# Side-chain changes in a minibinder against a TlpA family disulfide reductase

Target, a TlpA family protein disulfide reductase from the Terrabacteria group: MQLEYDIEVTTVAPTAPYRVGDQVPDFTLPTLDGGEGRLSDYRGKVVLLVFTATWCPYCGAEAPFLEQEIWQRFQERGVQVIVIDVKEPPEMMRPFRDRYGWTFPVWLDQTGELGLTFAPQKEGLPPEVAIINAHFILDTEGRIRYREYLNMERFDARARTIAAELEKVLVQS

Starting minibinder, 76 residues: QVEITEEEYEAGKKLMIDHPMFYDAIAEFLESADDDFEFTPETLMEIFLKALEKKGGIDREQLKLLFKFFRALSYN

A model of the two together, with the target as the first chain:
Amino acid sequence: MQLEYDIEVTTVAPTAPYRVGDQVPDFTLPTLDGGEGRLSDYRGKVVLLVFTATWCPYCGAEAPFLEQEIWQRFQERGVQVIVIDVKEPPEMMRPFRDRYGWTFPVWLDQTGELGLTFAPQKEGLPPEVAIINAHFILDTEGRIRYREYLNMERFDARARTIAAELEKVLVQS
Amino acid sequence: QVEITEEEYEAGKKLMIDHPMFYDAIAEFLESADDDFEFTPETLMEIFLKALEKKGGIDREQLKLLFKFFRALSYN
């Protein structure tokens, strides 16, 4: 029973999730405040997408610094922060946003379908989990310049790597 | 890679949802932490154990599950 290694489930993985250099296709999501956000409305800005869930302790640890060290520092320099809340109703995310005083937009991937297009393919880890706390930096044309999935060996709640990568993209945009 | 069942994953999510004071404890810890501090599952457990000493409400089996949950979230 414990030795079911002989069944190799070969998933024919679709091509790996979006990589550095890829153009992210446009998408539209409802926002936490009612209404819709559309990615292509942010052409001309550098965009930081952060996939989030209120049950994730790493998201919670980062949350105050995402506001203070990223959004407050970069918003007047042509950077847009967008948090994408994965598979949660708005009533779970509102107290979380309020707890940390977030002033950037929060978009709702209520079905998890957007997260699936960004998630890595990894056996034993559901895609809706694998995408949580992932960061994508898009240039002014919507191309990925930096991608980071949660890695506990390099996790930095203060988001210093994200800030450094934003600086690089701003210089070269 | 830590393997976690769907039931264990959902139970870990519920523990976090049901114990929002853990986020207050995380915030308090980070206010005093050194800039080069590493935020690991072990550190999360230390933070939560201190919070539980004051408030209670999680038994030993739930603590084991929570540690497994923290480790399972990492993409390697």

The site centred on the target's Trp55, Cys56, Pro57 and Tyr58, covered by hydrophobic side chains from several binder helices. Binder helix 2 lay against target Ala61, Phe65 and Arg99, while the binder's C-terminal end reached the target loops bearing Lys122 and Met152. All structures and binding outcomes here were computed, not measured.

Each candidate was built on, and compared with, the best design so far, called the reference.

## 1. D35I

Binder Asp35, in a loop, made a backbone hydrogen bond to target Arg160. Changing it to isoleucine was predicted to weaken binding, and the change was dropped. Ile35 lost that bond and only grazed target Arg158. An acid probably suited this arginine-rich edge better than a hydrocarbon.

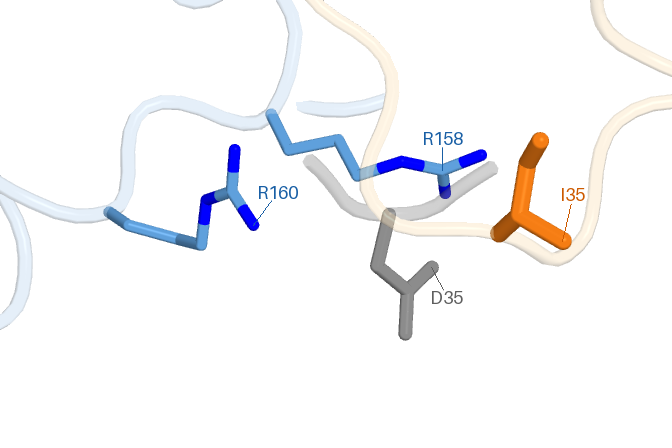
D35I beside target Arg158 and Arg160, with the old side chain gray, the new one orange and target residues blue. These views use one predicted model apiece and draw its polar contacts as dashes; some don't hold up in repeat predictions, and the text doesn't count them.

## 2. F70V

In binder helix 4, Phe70 rested on target Pro57 and made a backbone hydrogen bond to Tyr58. Valine was predicted to strengthen binding, and this candidate became the reference. Val70 kept the bond but gave up the proline contact. The contacts alone did not explain the gain, though the ring may have been crowded.

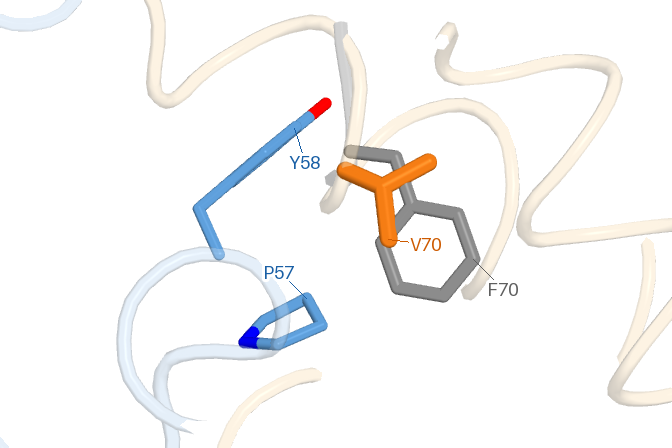
F70V with target Pro57 and Tyr58.

## 3. F39M, L44I, Y75S

Binder Phe39 touched target Ala61 and Phe155, and Leu44 covered target Pro57 and Tyr58. Binder Tyr75 lay against target Pro120, Lys122 and Tyr149, with backbone bonds to Lys122 and Leu150. Together the changes were expected to reduce affinity sharply and were discarded.

Of those contacts, Met39 retained only Phe155, Ile44 only Tyr58, and Ser75 only the Lys122 bond. Thinner packing was the likely cause, with no single change to blame.

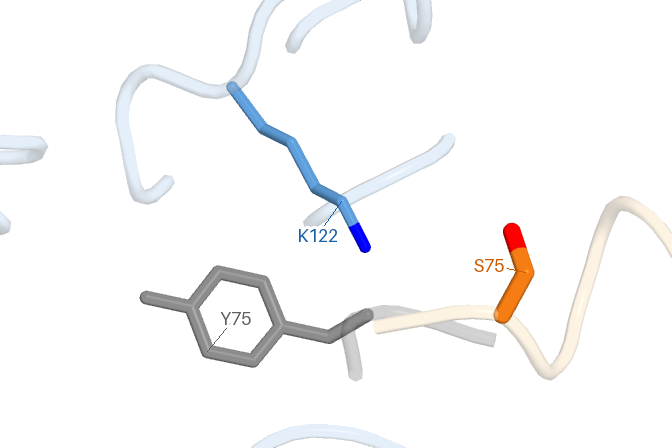
Y75S near target Lys122, with the old binder laid onto the new pose.

## 4. Q1V, L30A, L73Y

Binder Gln1 hardly reached the target. Leu30 contacted target Ala61, Phe65 and Ala157, with a backbone bond to Arg158, and Leu73 sat on target Trp55, Pro57 and Tyr58. This candidate was predicted to be strongly deleterious, so the reference stood.

Val1 made no lasting contact and Ala30 held only Phe65, while Tyr73 added target Cys56, Val129 and Leu150. Lost packing at position 30 or excess bulk at 73 could have been responsible.

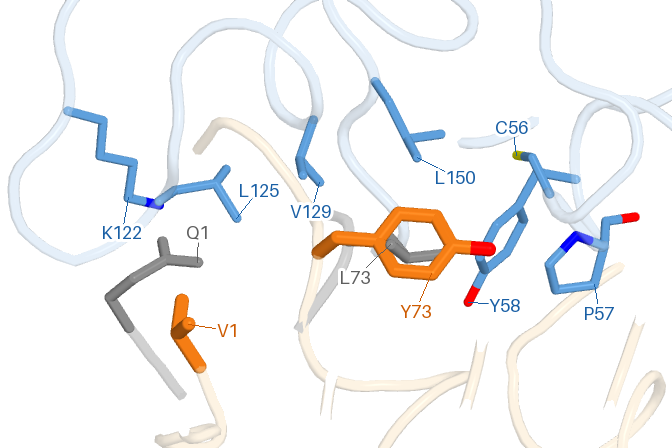
L73Y and Q1V with target Cys56, Pro57, Tyr58, Lys122, Val129 and Leu150.

## 5. N76Q

The binder's last residue, Asn76, touched and hydrogen-bonded to target Asn151. Glutamine was predicted to be neutral and was not adopted. Gln76 merely brushed target Lys122, Asn151 and Met152, suggesting that the terminal hydrogen bond was worth little.

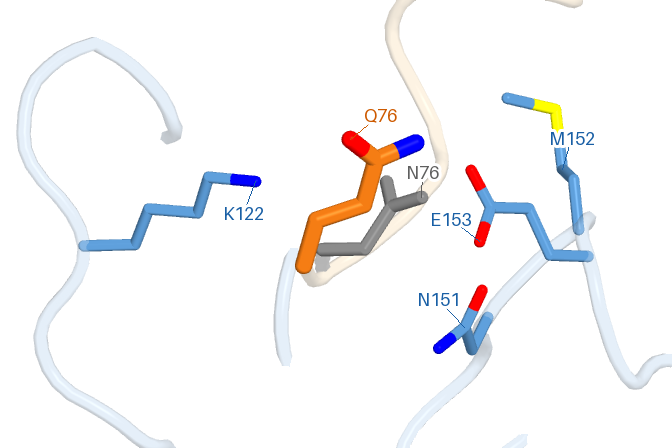
N76Q among target Lys122, Asn151, Met152 and Glu153.

## 6. F39L

From a binder loop, Phe39 reached target Ala61 and Phe155. With leucine there, affinity was expected to stay about the same, and the reference was retained. Leu39 still met Phe155, so a smaller hydrophobic side chain apparently sufficed.

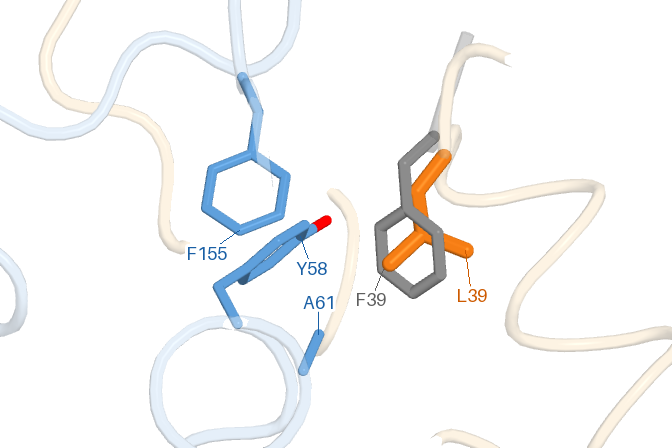
F39L with target Tyr58, Ala61 and Phe155.

## 7. I26Q, Y75F, N76W

Binder Ile26 touched target Ala61, Tyr75 bridged the target's Lys122 and Leu150 loops, and Asn76 bonded to target Asn151. The combination was predicted to weaken binding greatly and was set aside.

Gln26 gained a bond to the target's Pro57 backbone. Trp76 settled on target Lys122, Tyr149 and Leu150, while Phe75 was left with glancing contacts. The tryptophan may have displaced its neighbour, or partly burying a polar glutamine may have been costly.

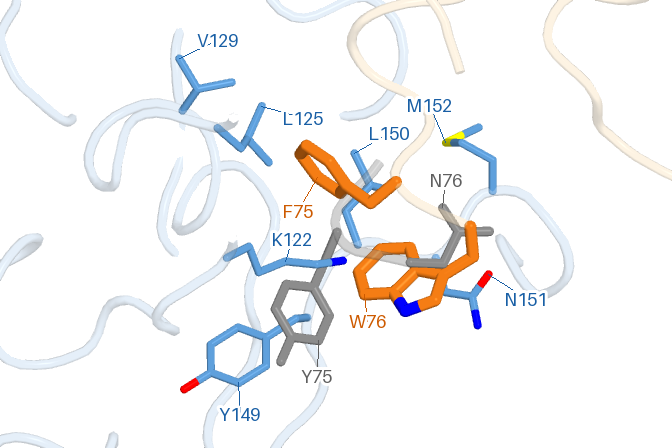
Y75F and N76W with target Lys122, Tyr149, Leu150, Asn151 and Met152.

## 8. Y23Q

Tyr23, in binder helix 2, hydrogen-bonded to the target backbone at Thr54 and Trp55 and packed against Cys56, Gly60 and Arg99. This change alone was predicted to be highly deleterious, and tyrosine stayed.

Gln23 still bonded to the target backbone, at Thr54 and Cys56, but the packing vanished. Hydrogen bonding apparently could not replace an aromatic ring filling this space.

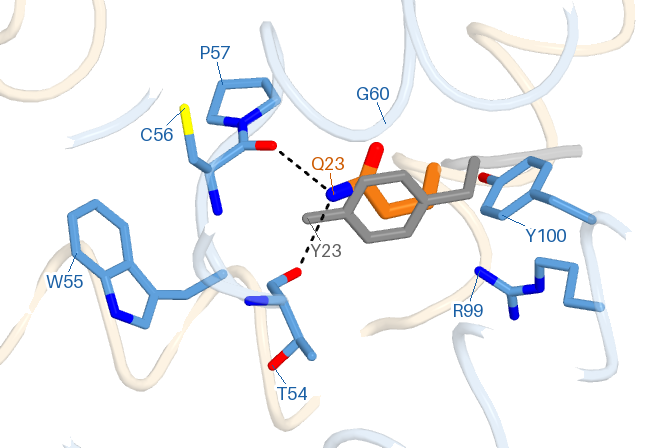
Y23Q with target Thr54, Trp55, Cys56, Gly60 and Arg99.

## 9. Y9G, Y23Q, N76H

Binder Tyr9, in helix 1, leaned on target Trp55 and Val129, Tyr23 sat by target Cys56, and Asn76 bonded to target Asn151. A large fall in affinity was predicted, and nothing was carried forward.

Gly9 lost contact, Gln23 again made hydrogen bonds without packing, and His76 only skimmed the surface. Y23Q could have accounted for the result, leaving the cost of the other changes unknown.

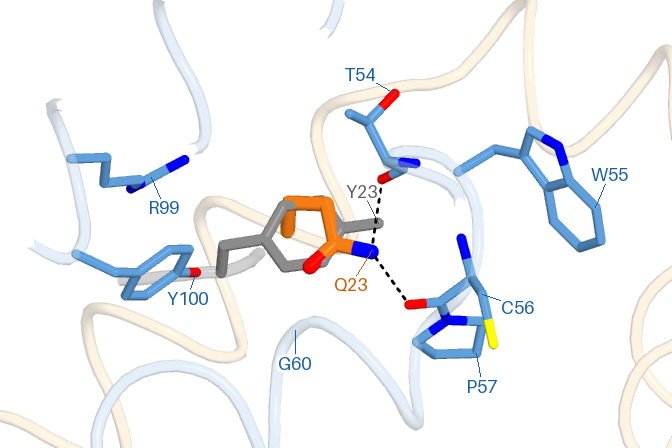
Y23Q in this candidate, with target Thr54 to Pro57, Gly60, Arg99 and Tyr100.

## 10. I4M, A72F, N76Q

Binder Ile4 had no stable target contact, Ala72 in helix 4 scarcely reached target Leu125, and Asn76 bonded to target Asn151. These changes were expected to enhance affinity, and all three joined F70V in the reference.

Phe72 packed against target Leu125 and Val129. Gln76 also touched Leu125 and made a backbone bond to target Lys122, while Met4 stayed off the interface. Binder Tyr9 gained a bond to target Glu128, although Val70 lost its bond to target Tyr58. Covering the hydrophobic patch with a ring seemed the likeliest benefit, but A72F was not tested alone.

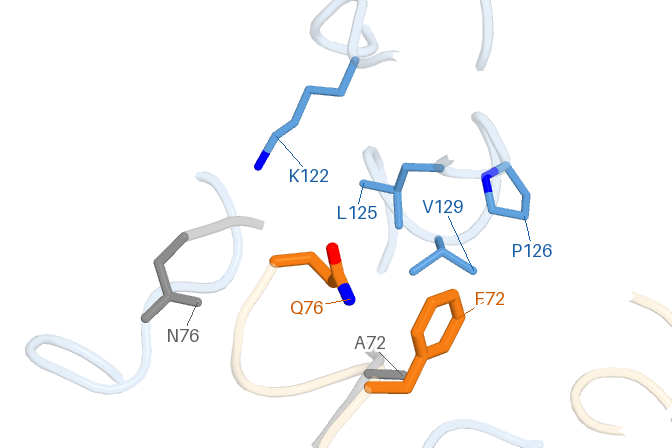
N76Q and A72F with target Lys122, Leu125, Pro126 and Val129, the old binder laid onto the new pose.

## 11. I26F, S74I, Y75F

Binder Ile26 now touched target Pro57 and Ala61. Ser74 hydrogen-bonded to target Tyr58 and contacted Met152, which binder Tyr75 just grazed. The set was predicted to weaken binding severely and was rejected. The binder could not be placed reliably, so crowding by the larger residues at 26 and 74 remained a guess.

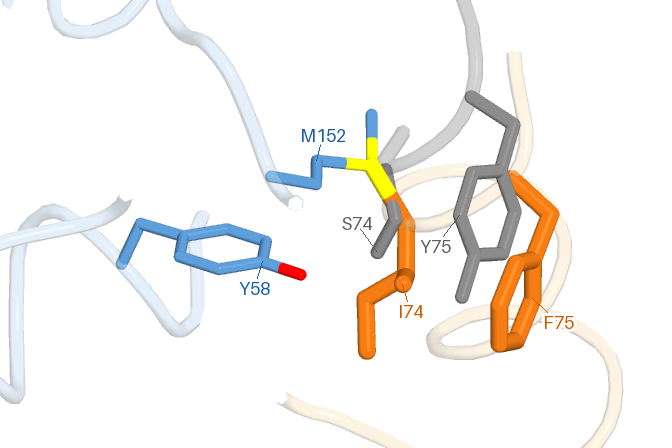
S74I and Y75F with target Tyr58 and Met152.

## 12. M16L, A33G, L73E

Binder Met16 and Leu73 both covered target Trp55 and Pro57, with Leu73 also reaching target Val129. Ala33 made a backbone bond to target Arg158. Predicted to be strongly deleterious, this candidate left the reference unchanged.

No trustworthy model of the complex emerged. A glutamate charge against a hydrophobic surface was a plausible cause, though the other changes may have contributed.

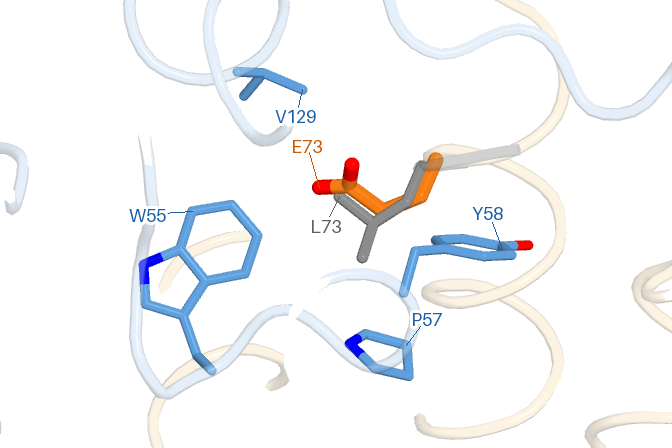
L73E with target Trp55, Pro57, Tyr58 and Val129.

## 13. K13H

Lys13, in binder helix 1, lay against target Trp55. Histidine was expected to reduce affinity substantially and was not kept.

His13 still touched Trp55, but binder Tyr9 lost its bond to target Glu128, Tyr23 its contact with target Phe96, and Asp35 its salt bridge to target Arg158. A short, rigid ring may have fitted the indole less well than a flexible lysine, shifting the wider interface.

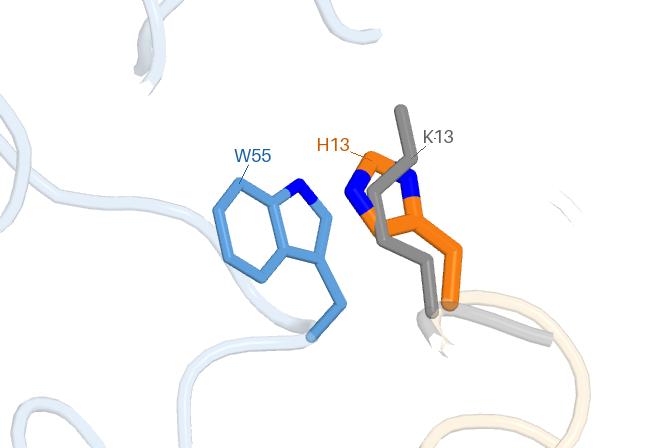
K13H beside target Trp55.

## 14. V70F, F72A, Q76N

Binder Val70 lightly touched target Tyr58, Phe72 covered target Leu125 and Val129, and Gln76 met target Lys122 and Leu125. Restoring the starting residues was predicted to weaken binding, so the reference held.

Phe70 regained target Pro57 and Asn76 kept the backbone bond to Lys122, but Ala72 left the hydrophobic patch largely uncovered. This supported the value of the reference's three residues as a group.

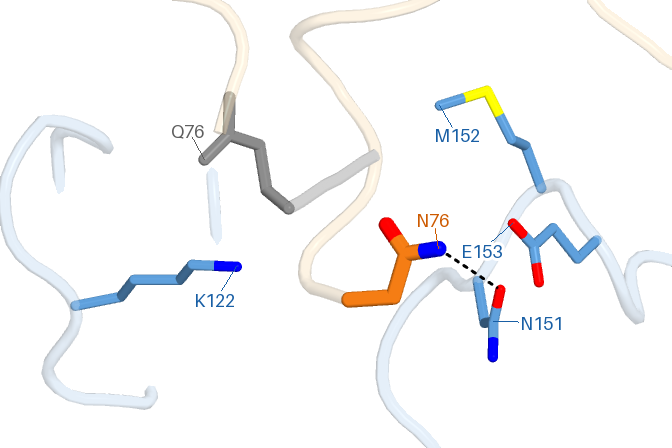
Q76N with target Lys122, Asn151, Met152 and Glu153, the old binder laid onto the new pose.

## 15. L30Y, L44M, S74V

Binder Leu30 sat on target Ala61, Phe65 and Ala157, Leu44 covered target Pro57 and Tyr58, and Ser74 bonded to that same tyrosine. The changes were predicted to be neutral overall and were not taken up.

Tyr30 kept Phe65 and bonded to the Ala61 backbone, Met44 preserved the leucine's contacts, and Val74 packed against target Tyr58, Leu150 and Met152. Gains and losses probably balanced.

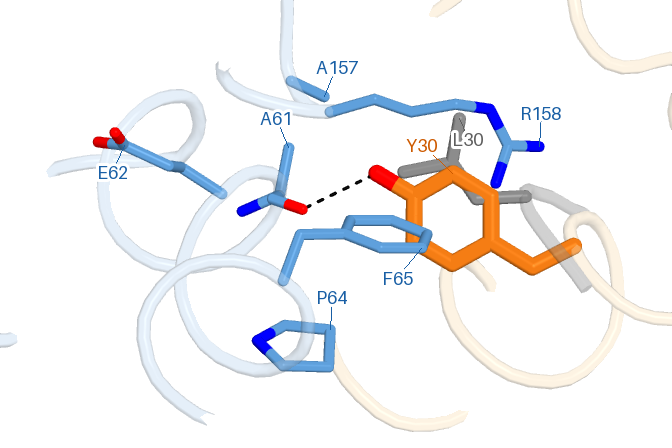
L30Y with target Ala61, Phe65, Ala157 and Arg158.

## 16. Y9F, P41A, Q62E

Binder Tyr9 lay on target Pro126, Glu128 and Val129, hydrogen-bonding to the glutamate. Pro41 touched target Met152, and binder Gln62 had no steady partner on the target. This candidate was expected to reduce affinity and was dropped.

Lacking the hydroxyl, Phe9 lost the bond and lay on target Trp55 and Val129. Ala41 made only faint contacts, and Glu62 none that persisted. Binder Phe72 and Leu73 also came off Val129. Either Y9F or P41A could plausibly have driven the loss.

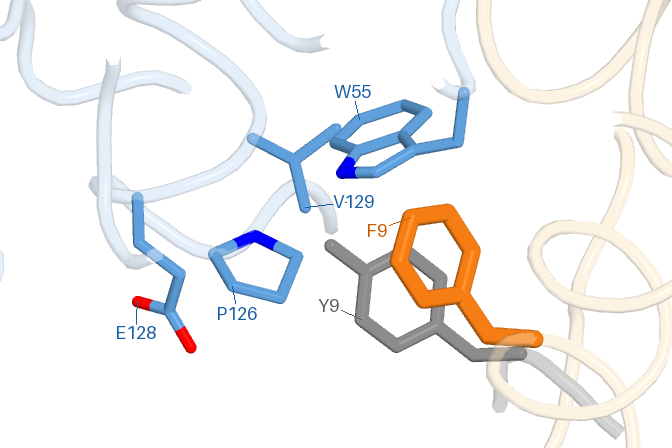
Y9F with target Trp55, Pro126, Glu128 and Val129.

## The final design and what the target favored

Candidate 10, carrying I4M, F70V, A72F and N76Q, was the best design. Its interface was modelled confidently, and it was predicted to bind far better than the start.

Final sequence: QVEMTEEEYEAGKKLMIDHPMFYDAIAEFLESADDDFEFTPETLMEIFLKALEKKGGIDREQLKLLFKFVRFLSYQ

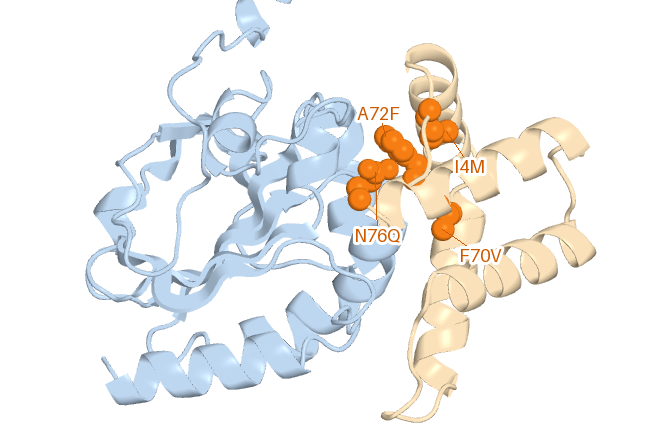
The final complex, with the target pale blue, the binder pale orange and side chains that differ from the start as orange spheres.

The predictions favored a binder that enclosed target Trp55, Pro57 and Tyr58 in nonpolar side chains, here including Met16, Ile17, Ile26, Leu44, Phe69 and Leu73. The clearest preferences were for binder Tyr23, combining ring packing with bonds to the target backbone, and the long Lys13 side chain against target Trp55. Single changes also favored aspartate at binder position 35, near the target's arginines, and valine over phenylalanine at 70.

Less directly, grouped changes favored an aromatic residue at binder position 72, over target Leu125 and Val129, and tyrosine at 9, beside target Glu128. Binder positions 30, 39 and 44 accepted some other sizeable, mostly hydrophobic side chains.

The predictions argued against removing the ring at 23, putting histidine at 13 or placing isoleucine at 35. More tentatively, they disfavored a charge at 73, a polar or bulkier residue at 26, and trimming positions 30 or 41 to alanine.